The target was an Asp/Glu racemase from Alphaproteobacteria, possibly a single domain of it, with this sequence: MRRFGLLIPSSNVVLEPLIKQAWVGSTIHVSRLGVLDVKLNAASRAQFEQETQLTAAKLLCDAKVEAVVWGGTSASWLGLDHDIHFVDLMQQKTGVPTGSCVLEINRQLRALGAKRLGIVTPYTLDVAAQINRNYEAMGFQIATSVNDGGDLSNDFAGIPQDTIARMIRTAAAAGPDAIIIMCTNVAGAALAQSMSNEVGCPIIDSAAATLAAFEQFLSR

The starting design was a 63-residue minibinder: SSIPRKLSREEVLRNPILKILAEEFDAIFALQKRDNGLYIVHVTIRDDDGKVFQADYYFPTFN

Predicted structure:
Amino acid sequence: MRRFGLLIPSSNVVLEPLIKQAWVGSTIHVSRLGVLDVKLNAASRAQFEQETQLTAAKLLCDAKVEAVVWGGTSASWLGLDHDIHFVDLMQQKTGVPTGSCVLEINRQLRALGAKRLGIVTPYTLDVAAQINRNYEAMGFQIATSVNDGGDLSNDFAGIPQDTIARMIRTAAAAGPDAIIIMCTNVAGAALAQSMSNEVGCPIIDSAAATLAAFEQFLSR
Amino acid sequence: SSIPRKLSREEVLRNPILKILAEEFDAIFALQKRDNGLYIVHVTIRDDDGKVFQADYYFPTFN
Repeated sequence: MRRFGLLIPSSNVVLEPLIKQAWVGSTIHVSRLGVLDVKLNAASRAQFEQETQLTAAKLLCDAKVEAVVWGGTSASWLGLDHDIHFVDLMQQKTGVPTGSCVLEINRQLRALGAKRLGIVTPYTLDVAAQINRNYEAMGFQIATSVNDGGDLSNDFAGIPQDTIARMIRTAAAAGPDAIIIMCTNVAGAALAQSMSNEVGCPIIDSAAATLAAFEQFLSR
Repeated sequence: SSIPRKLSREEVLRNPILKILAEEFDAIFALQKRDNGLYIVHVTIRDDDGKVFQADYYFPTFN
């Protein structure tokens, strides 16, 4: 049985059920990084310090996993290079191939040729604005940004399916090339599949993209 | 960037995207020009349960 590692925010309750429902043919072992809130202040940003990420990921290396994926969207607001630096740090310190949710979202956006984005988040407006600026810096246009306004990560998984669907429809009104549900602790995977025809564009769910990020390692 | 100002109903209905939002949702619209030359329309949406959420819509031009 091939073994893979997934590092997730400690408050995440969406990814593990999704693995059980949708992942076959290998085992995904999980390690957790202490994350309770999403804010732009120094204390909140410190939750994602790369030495702390590395320490949590090394626990997966104890299981001799073939690859590790970071299952958080933090690079979207911390800076898109944050995940590149984590991948490089893992290679340097452990030699274990590493990917991330955000790197896979970006790969999917490029594969689609998407230019005009709708971004759906559970976050406060200041966090969402930073995400939008980071994606603009990569050359995307932000057609719309739809945000629930929370900052406690435990609350994100509790956002009702009807609310998530309404946020997706709100984003769809702008006619984007793709809609991103930019949080792995929002239970959006089933809606992303079921609503794509209704809204007329692909919907990239972050939790589903996290699982898709392992595909690059399956051919090894 | 400018201070956001509330859009009139006439301004909302002239814009095809904002018209869709006004027809689908109980929404308030405020216009702001960003320093990068884009226009943001800040939309405050109230759902049937009274929950309020925020959406920003970006336009290269706005009439």

Binding was never measured, and all structures and outcomes here are computed predictions. Residues numbered up to 63 in what follows belong to the binder, and those above 100 to the target.

The binder's third strand lay along a target strand, with Gln54, Asp56 and Tyr58 forming backbone hydrogen bonds to Asn147, Ser145 and Ala143. Phe53 and Tyr57, joined by Ile17, Leu21, Phe25 and Ile45, covered the target helix that carries Arg166, Thr170, Ala173 and Ala174. Salt bridges linked binder Arg34, Asp47 and Lys51 to target Glu136, Arg166 and Asp148, respectively. Each variant was compared with the best design so far, called the reference.

## Round 1: position 21

Leu21 to Ile, in the binder's second helix, was computed to be favorable and became the reference. Leucine had rested against target Ala173, whereas isoleucine also reached Thr170, which binder Ile45 no longer touched. Branching nearer the backbone may have suited this space better.

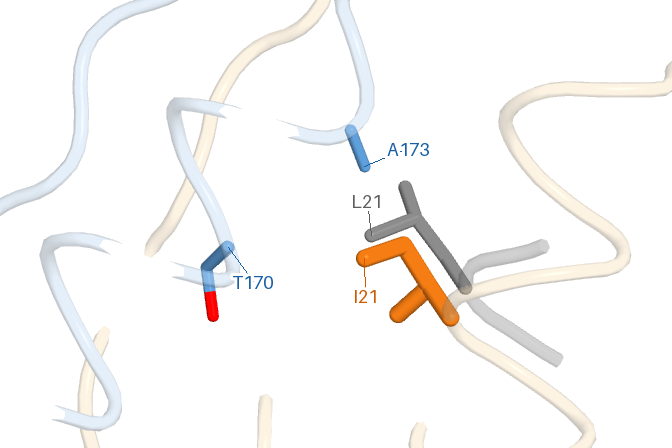
Leu21 to Ile, with the old side chain in gray, the new one in orange, and target Thr170 and Ala173 in blue. These views use one predicted model apiece and draw its polar contacts as dashes; the text goes by what most predictions agree on, which may be fewer bonds.

## Round 2: position 21

Ile21 to Ala left predicted affinity about the same, and isoleucine stayed. Alanine only grazed Ala173, but binder Ile20 now met that residue and Phe25 reached Arg169 and Thr170. These neighbors may have compensated, suggesting that a large side chain at position 21 was not essential.

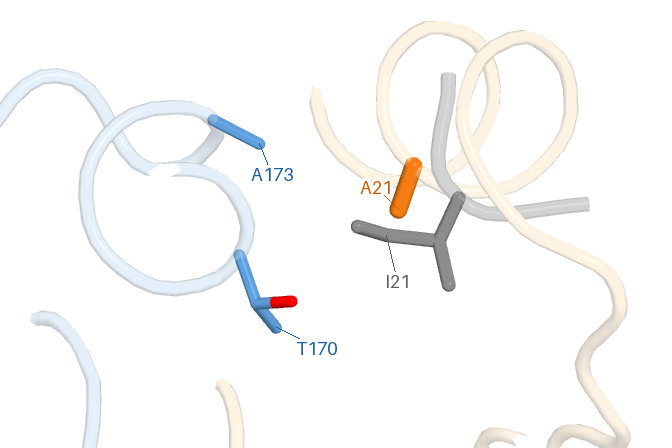
Ile21 to Ala beside target Thr170 and Ala173.

## Round 3: positions 20 and 25

Ile20 to Val together with Phe25 to Trp was neutral by the score, and neither was kept. Helix position 20 remained at the fringe of Ala173, while in the loop tryptophan lay against Arg166 as phenylalanine had. The larger ring found no new partner.

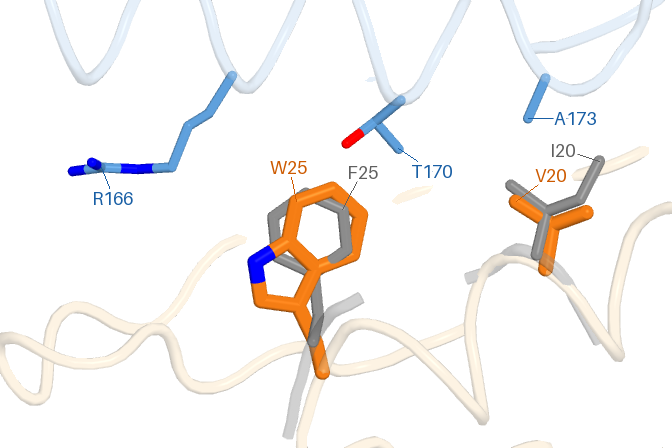
Ile20 to Val and Phe25 to Trp, with target Arg166, Thr170 and Ala173.

## Round 4: position 56

Asp56 to Lys was disfavored by the calculation and was dropped. Aspartate had bonded through its backbone to Thr144 and Ser145, midway along the paired strands. The variant could not be placed reliably on the target, so any role for the charge reversal is an inference.

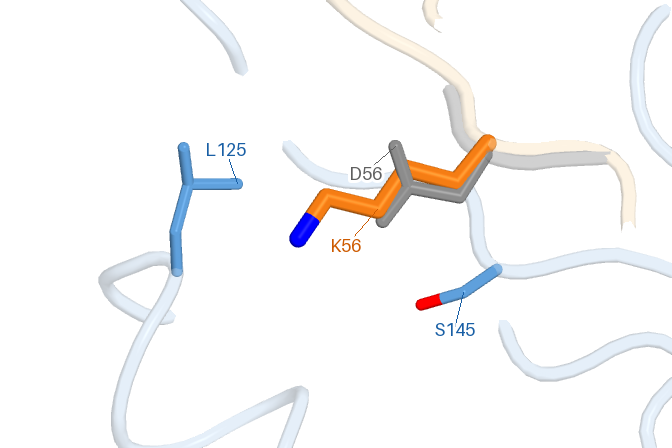
Asp56 to Lys near target Leu125 and Ser145.

## Round 5: position 57

For Tyr57 to Asn the predicted effect was negative, and the reference stood. Tyrosine had covered Thr144 and Ala174 and hydrogen-bonded to the backbone of Thr170. No dependable arrangement emerged for the variant, but a short polar side chain probably could not fill the ring's place between the target's strand and helix.

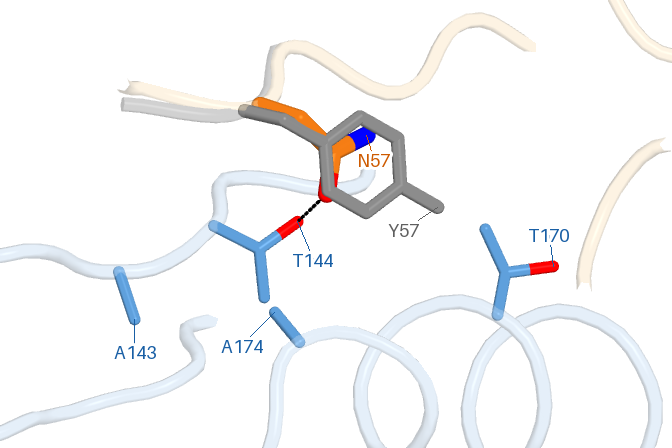
Tyr57 to Asn, with target Ala143, Thr144, Thr170 and Ala174.

## Round 6: position 54

Gln54 to Ser made no clear difference to the calculation and was not retained. Serine kept the strand pairing with Asn147 and added a hydrogen bond to that residue's backbone, but lost glutamine's contact with Leu125. The gain and loss may have cancelled.

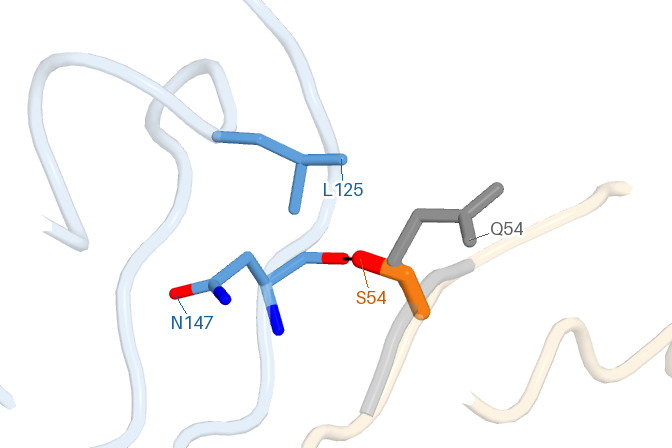
Gln54 to Ser beside target Leu125 and Asn147.

## Round 7: position 54

With Gln54 to Arg, predicted affinity again held level, so glutamine remained. Arginine reproduced the Leu125 contact and the backbone bond to Asn147, and binder Ile20 settled against Ala173. The new positive charge formed no salt bridge.

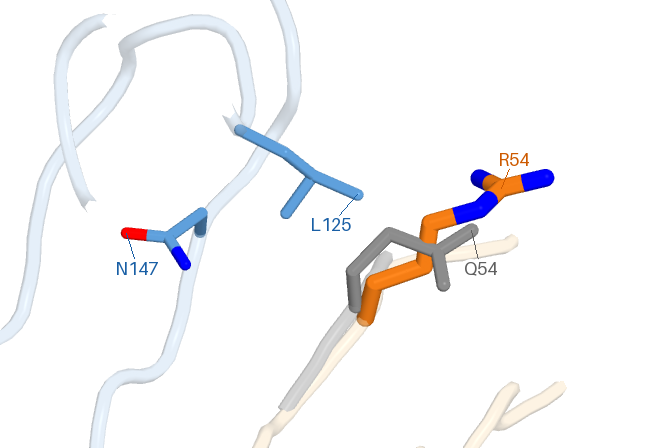
Gln54 to Arg beside target Leu125 and Asn147.

## Round 8: position 25

Phe25 to Tyr was superior by the score and was carried forward. Phenylalanine had leaned on Arg166, whereas tyrosine only brushed Arg166 and Thr170, so the contacts do not explain the gain. A hydroxyl may simply suit a partly exposed loop position.

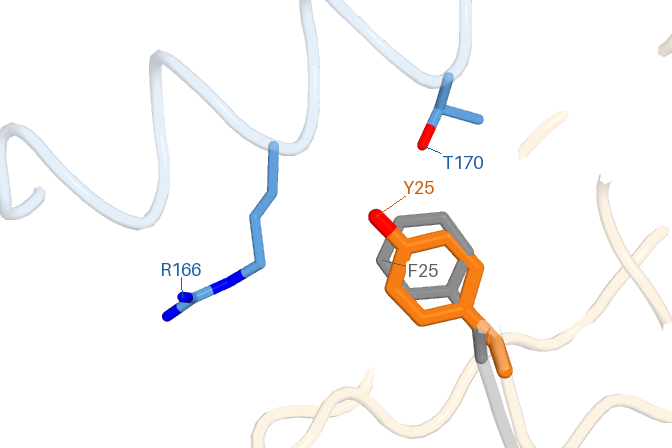
Phe25 to Tyr near target Arg166 and Thr170.

## Round 9: position 56

Predicted affinity fell with Asp56 to Asn, and aspartate was kept. The backbone bonds to Thr144 and Ser145 survived, while elsewhere Tyr58 lost its packing against Ala143 and Ile20 gained contact with Ala173. Asparagine is nearly the same shape as aspartate, so this result and that for lysine suggest the negative charge mattered, although no charged partner was evident.

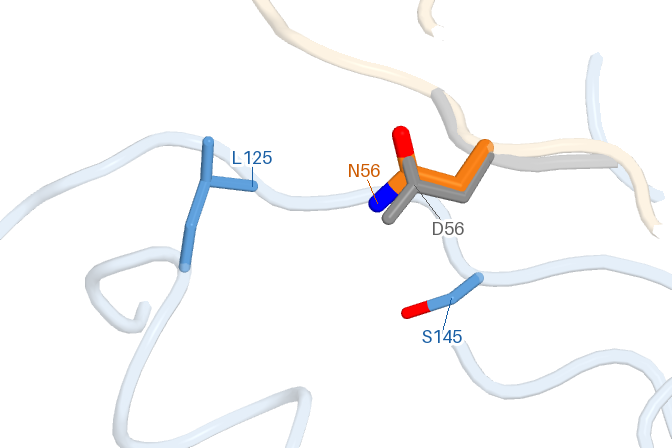
Asp56 to Asn near target Leu125 and Ser145.

## Round 10: positions 54 and 57

Gln54 to Tyr combined with Tyr57 to Phe was computed to be strongly favorable, and both entered the reference. Tyr54 retained the contacts with Leu125 and Asn147 and extended over Asp148 and Gly149, a target loop where glycine leaves room for a flat ring. Phe57 still covered Thr144 and Ala174, and packed against Thr170 in place of the hydrogen bond.

Binder Ile17 also gained contact with Ala173, as did Tyr25 and Phe53 with Arg166. Broader packing plausibly produced the gain, but neither change can be credited alone.

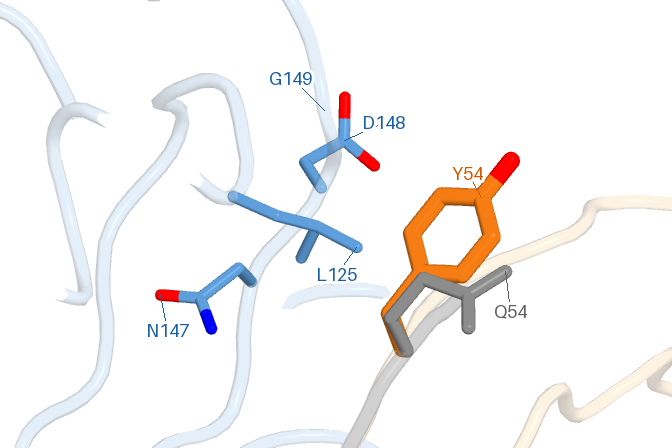
Gln54 to Tyr, with target Leu125, Asn147, Asp148 and Gly149.

## Round 11: position 38

The predicted effect of Leu38 to Ser, in the binder's second strand, was positive, and serine was adopted. Neither residue touched the target consistently, so the interface offers no explanation. An effect on the binder's own fold is possible.

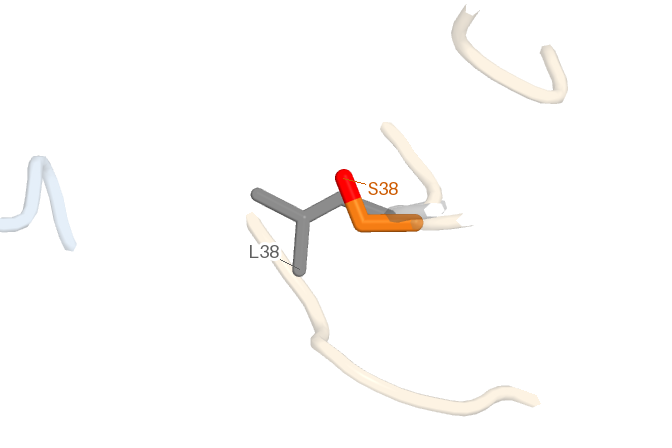
Leu38 to Ser, with no target residue near enough to be drawn.

## Round 12: position 51

Lys51 to Arg was computed to be about neutral, and lysine stayed. Both formed a salt bridge with Asp148 and lay against Thr163. Arginine also reached Pro160 without evident benefit, suggesting that either long, positive side chain served.

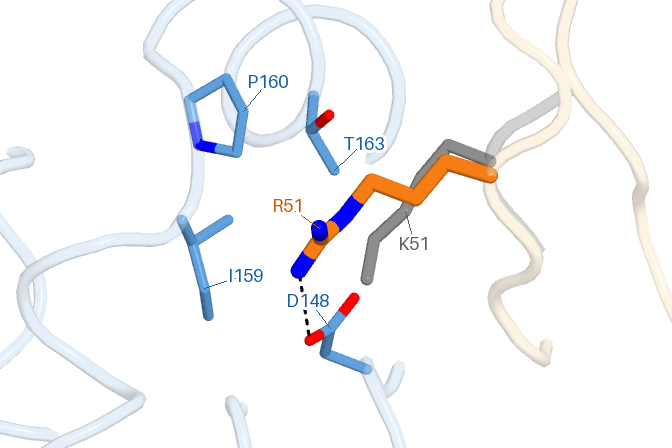
Lys51 to Arg among target Asp148, Ile159, Pro160 and Thr163.

## Round 13: positions 55 and 58

Ala55 to Asn together with Tyr58 to Ile was far inferior by the score, and both were discarded. Asn55 stayed against Val146 and added hydrogen bonds to Thr144 and Thr170. Target Thr170 lost its contact with Phe57 and met Tyr25 and Ile45 instead. Ile58 kept the Ile142 contact and the backbone bond to Ala143, but lost tyrosine's hydrogen bond to Asn132 and its packing against Ala143.

Crowding at position 55, loss of the ring and hydroxyl at 58, or both could have been responsible. The added hydrogen bonds did not rescue the pair.

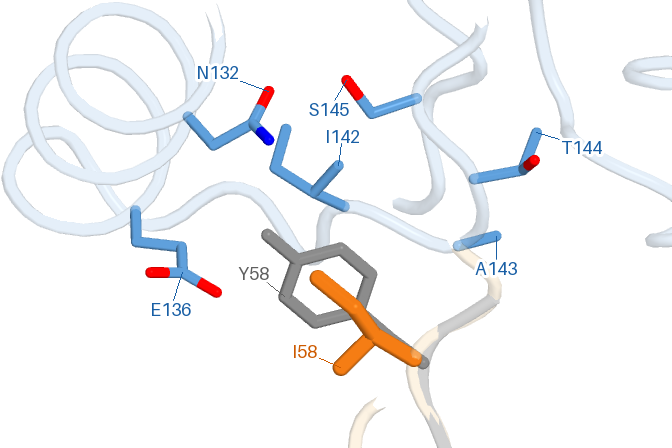
Tyr58 to Ile, with target residues including Asn132, Ile142 and Ala143.

## Round 14: position 54

Tyr54 to Phe scarcely moved predicted affinity, and the reference was unchanged. Phenylalanine preserved the contacts with Leu125, Asn147, Asp148 and Gly149, implying that the hydroxyl was dispensable. A close approach of like charges, binder Asp49 and target Asp162, disappeared without a net gain.

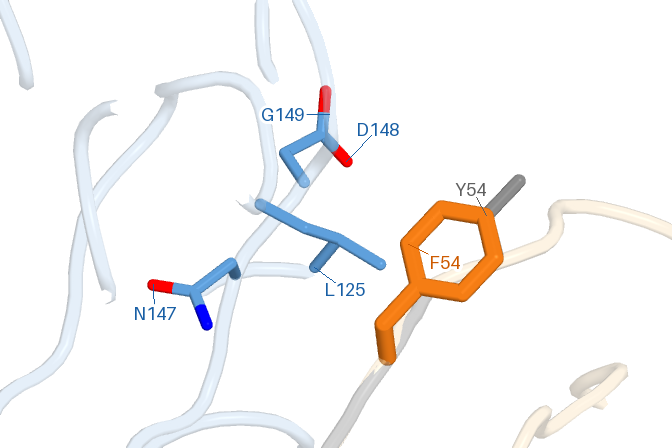
Tyr54 to Phe, with target Leu125, Asn147, Asp148 and Gly149.

## Round 15: positions 53 and 54

Phe53 to Ile with Tyr54 to Gln was computed to be unfavorable, and neither was kept. Ile53 still met Arg166 and Met167 but no longer reached Val146 or Thr170, and Gln54 gave up Asp148 and Gly149. Binder Asp49 lost its salt bridge to Arg166, while Ile21 gained contact with Ala173 and Ile45 with Thr170. Reduced aromatic coverage is a likely cause, though the two changes were not separated.

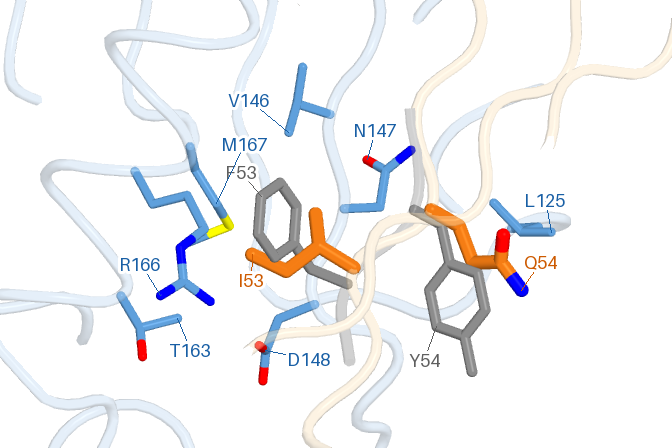
Phe53 to Ile and Tyr54 to Gln, with target residues including Leu125, Val146, Asp148, Arg166 and Met167.

## The final design

The best design was the reference from round 11: SSIPRKLSREEVLRNPILKIIAEEYDAIFALQKRDNGSYIVHVTIRDDDGKVFYADFYFPTFN

It carried Leu21 to Ile, Phe25 to Tyr, Leu38 to Ser, Gln54 to Tyr and Tyr57 to Phe. It was far superior to the start by the score, and its interface was predicted with confidence.

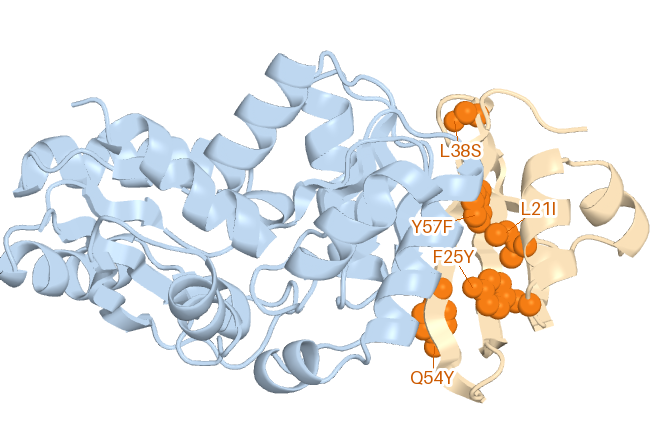
The final complex, with the target in pale blue, the binder in pale orange, and side chains that differ from the start as orange spheres.

## What the predictions favor

The predictions favor a binder strand that pairs with target residues 143 to 147 through positions 54, 56 and 58 and is rich in aromatic side chains. In the best arrangement Phe53 and Phe57 bridged the target's strand and helix, Tyr or Phe at 54 covered Leu125 and the loop at Gly149, and Tyr58 reached Asn132, with a small Ala55 against Val146. Much of this evidence came from paired changes.

Around that core, the calculation favored Asp at 56, Tyr at 25 and Ser at 38, and accepted Ile or Ala at 21 and Lys or Arg at 51, opposite target Asp148. The predictions argue against Lys or Asn at 56, Asn at 57, Asn55 combined with Ile58, and removing the rings at 53 and 54 together.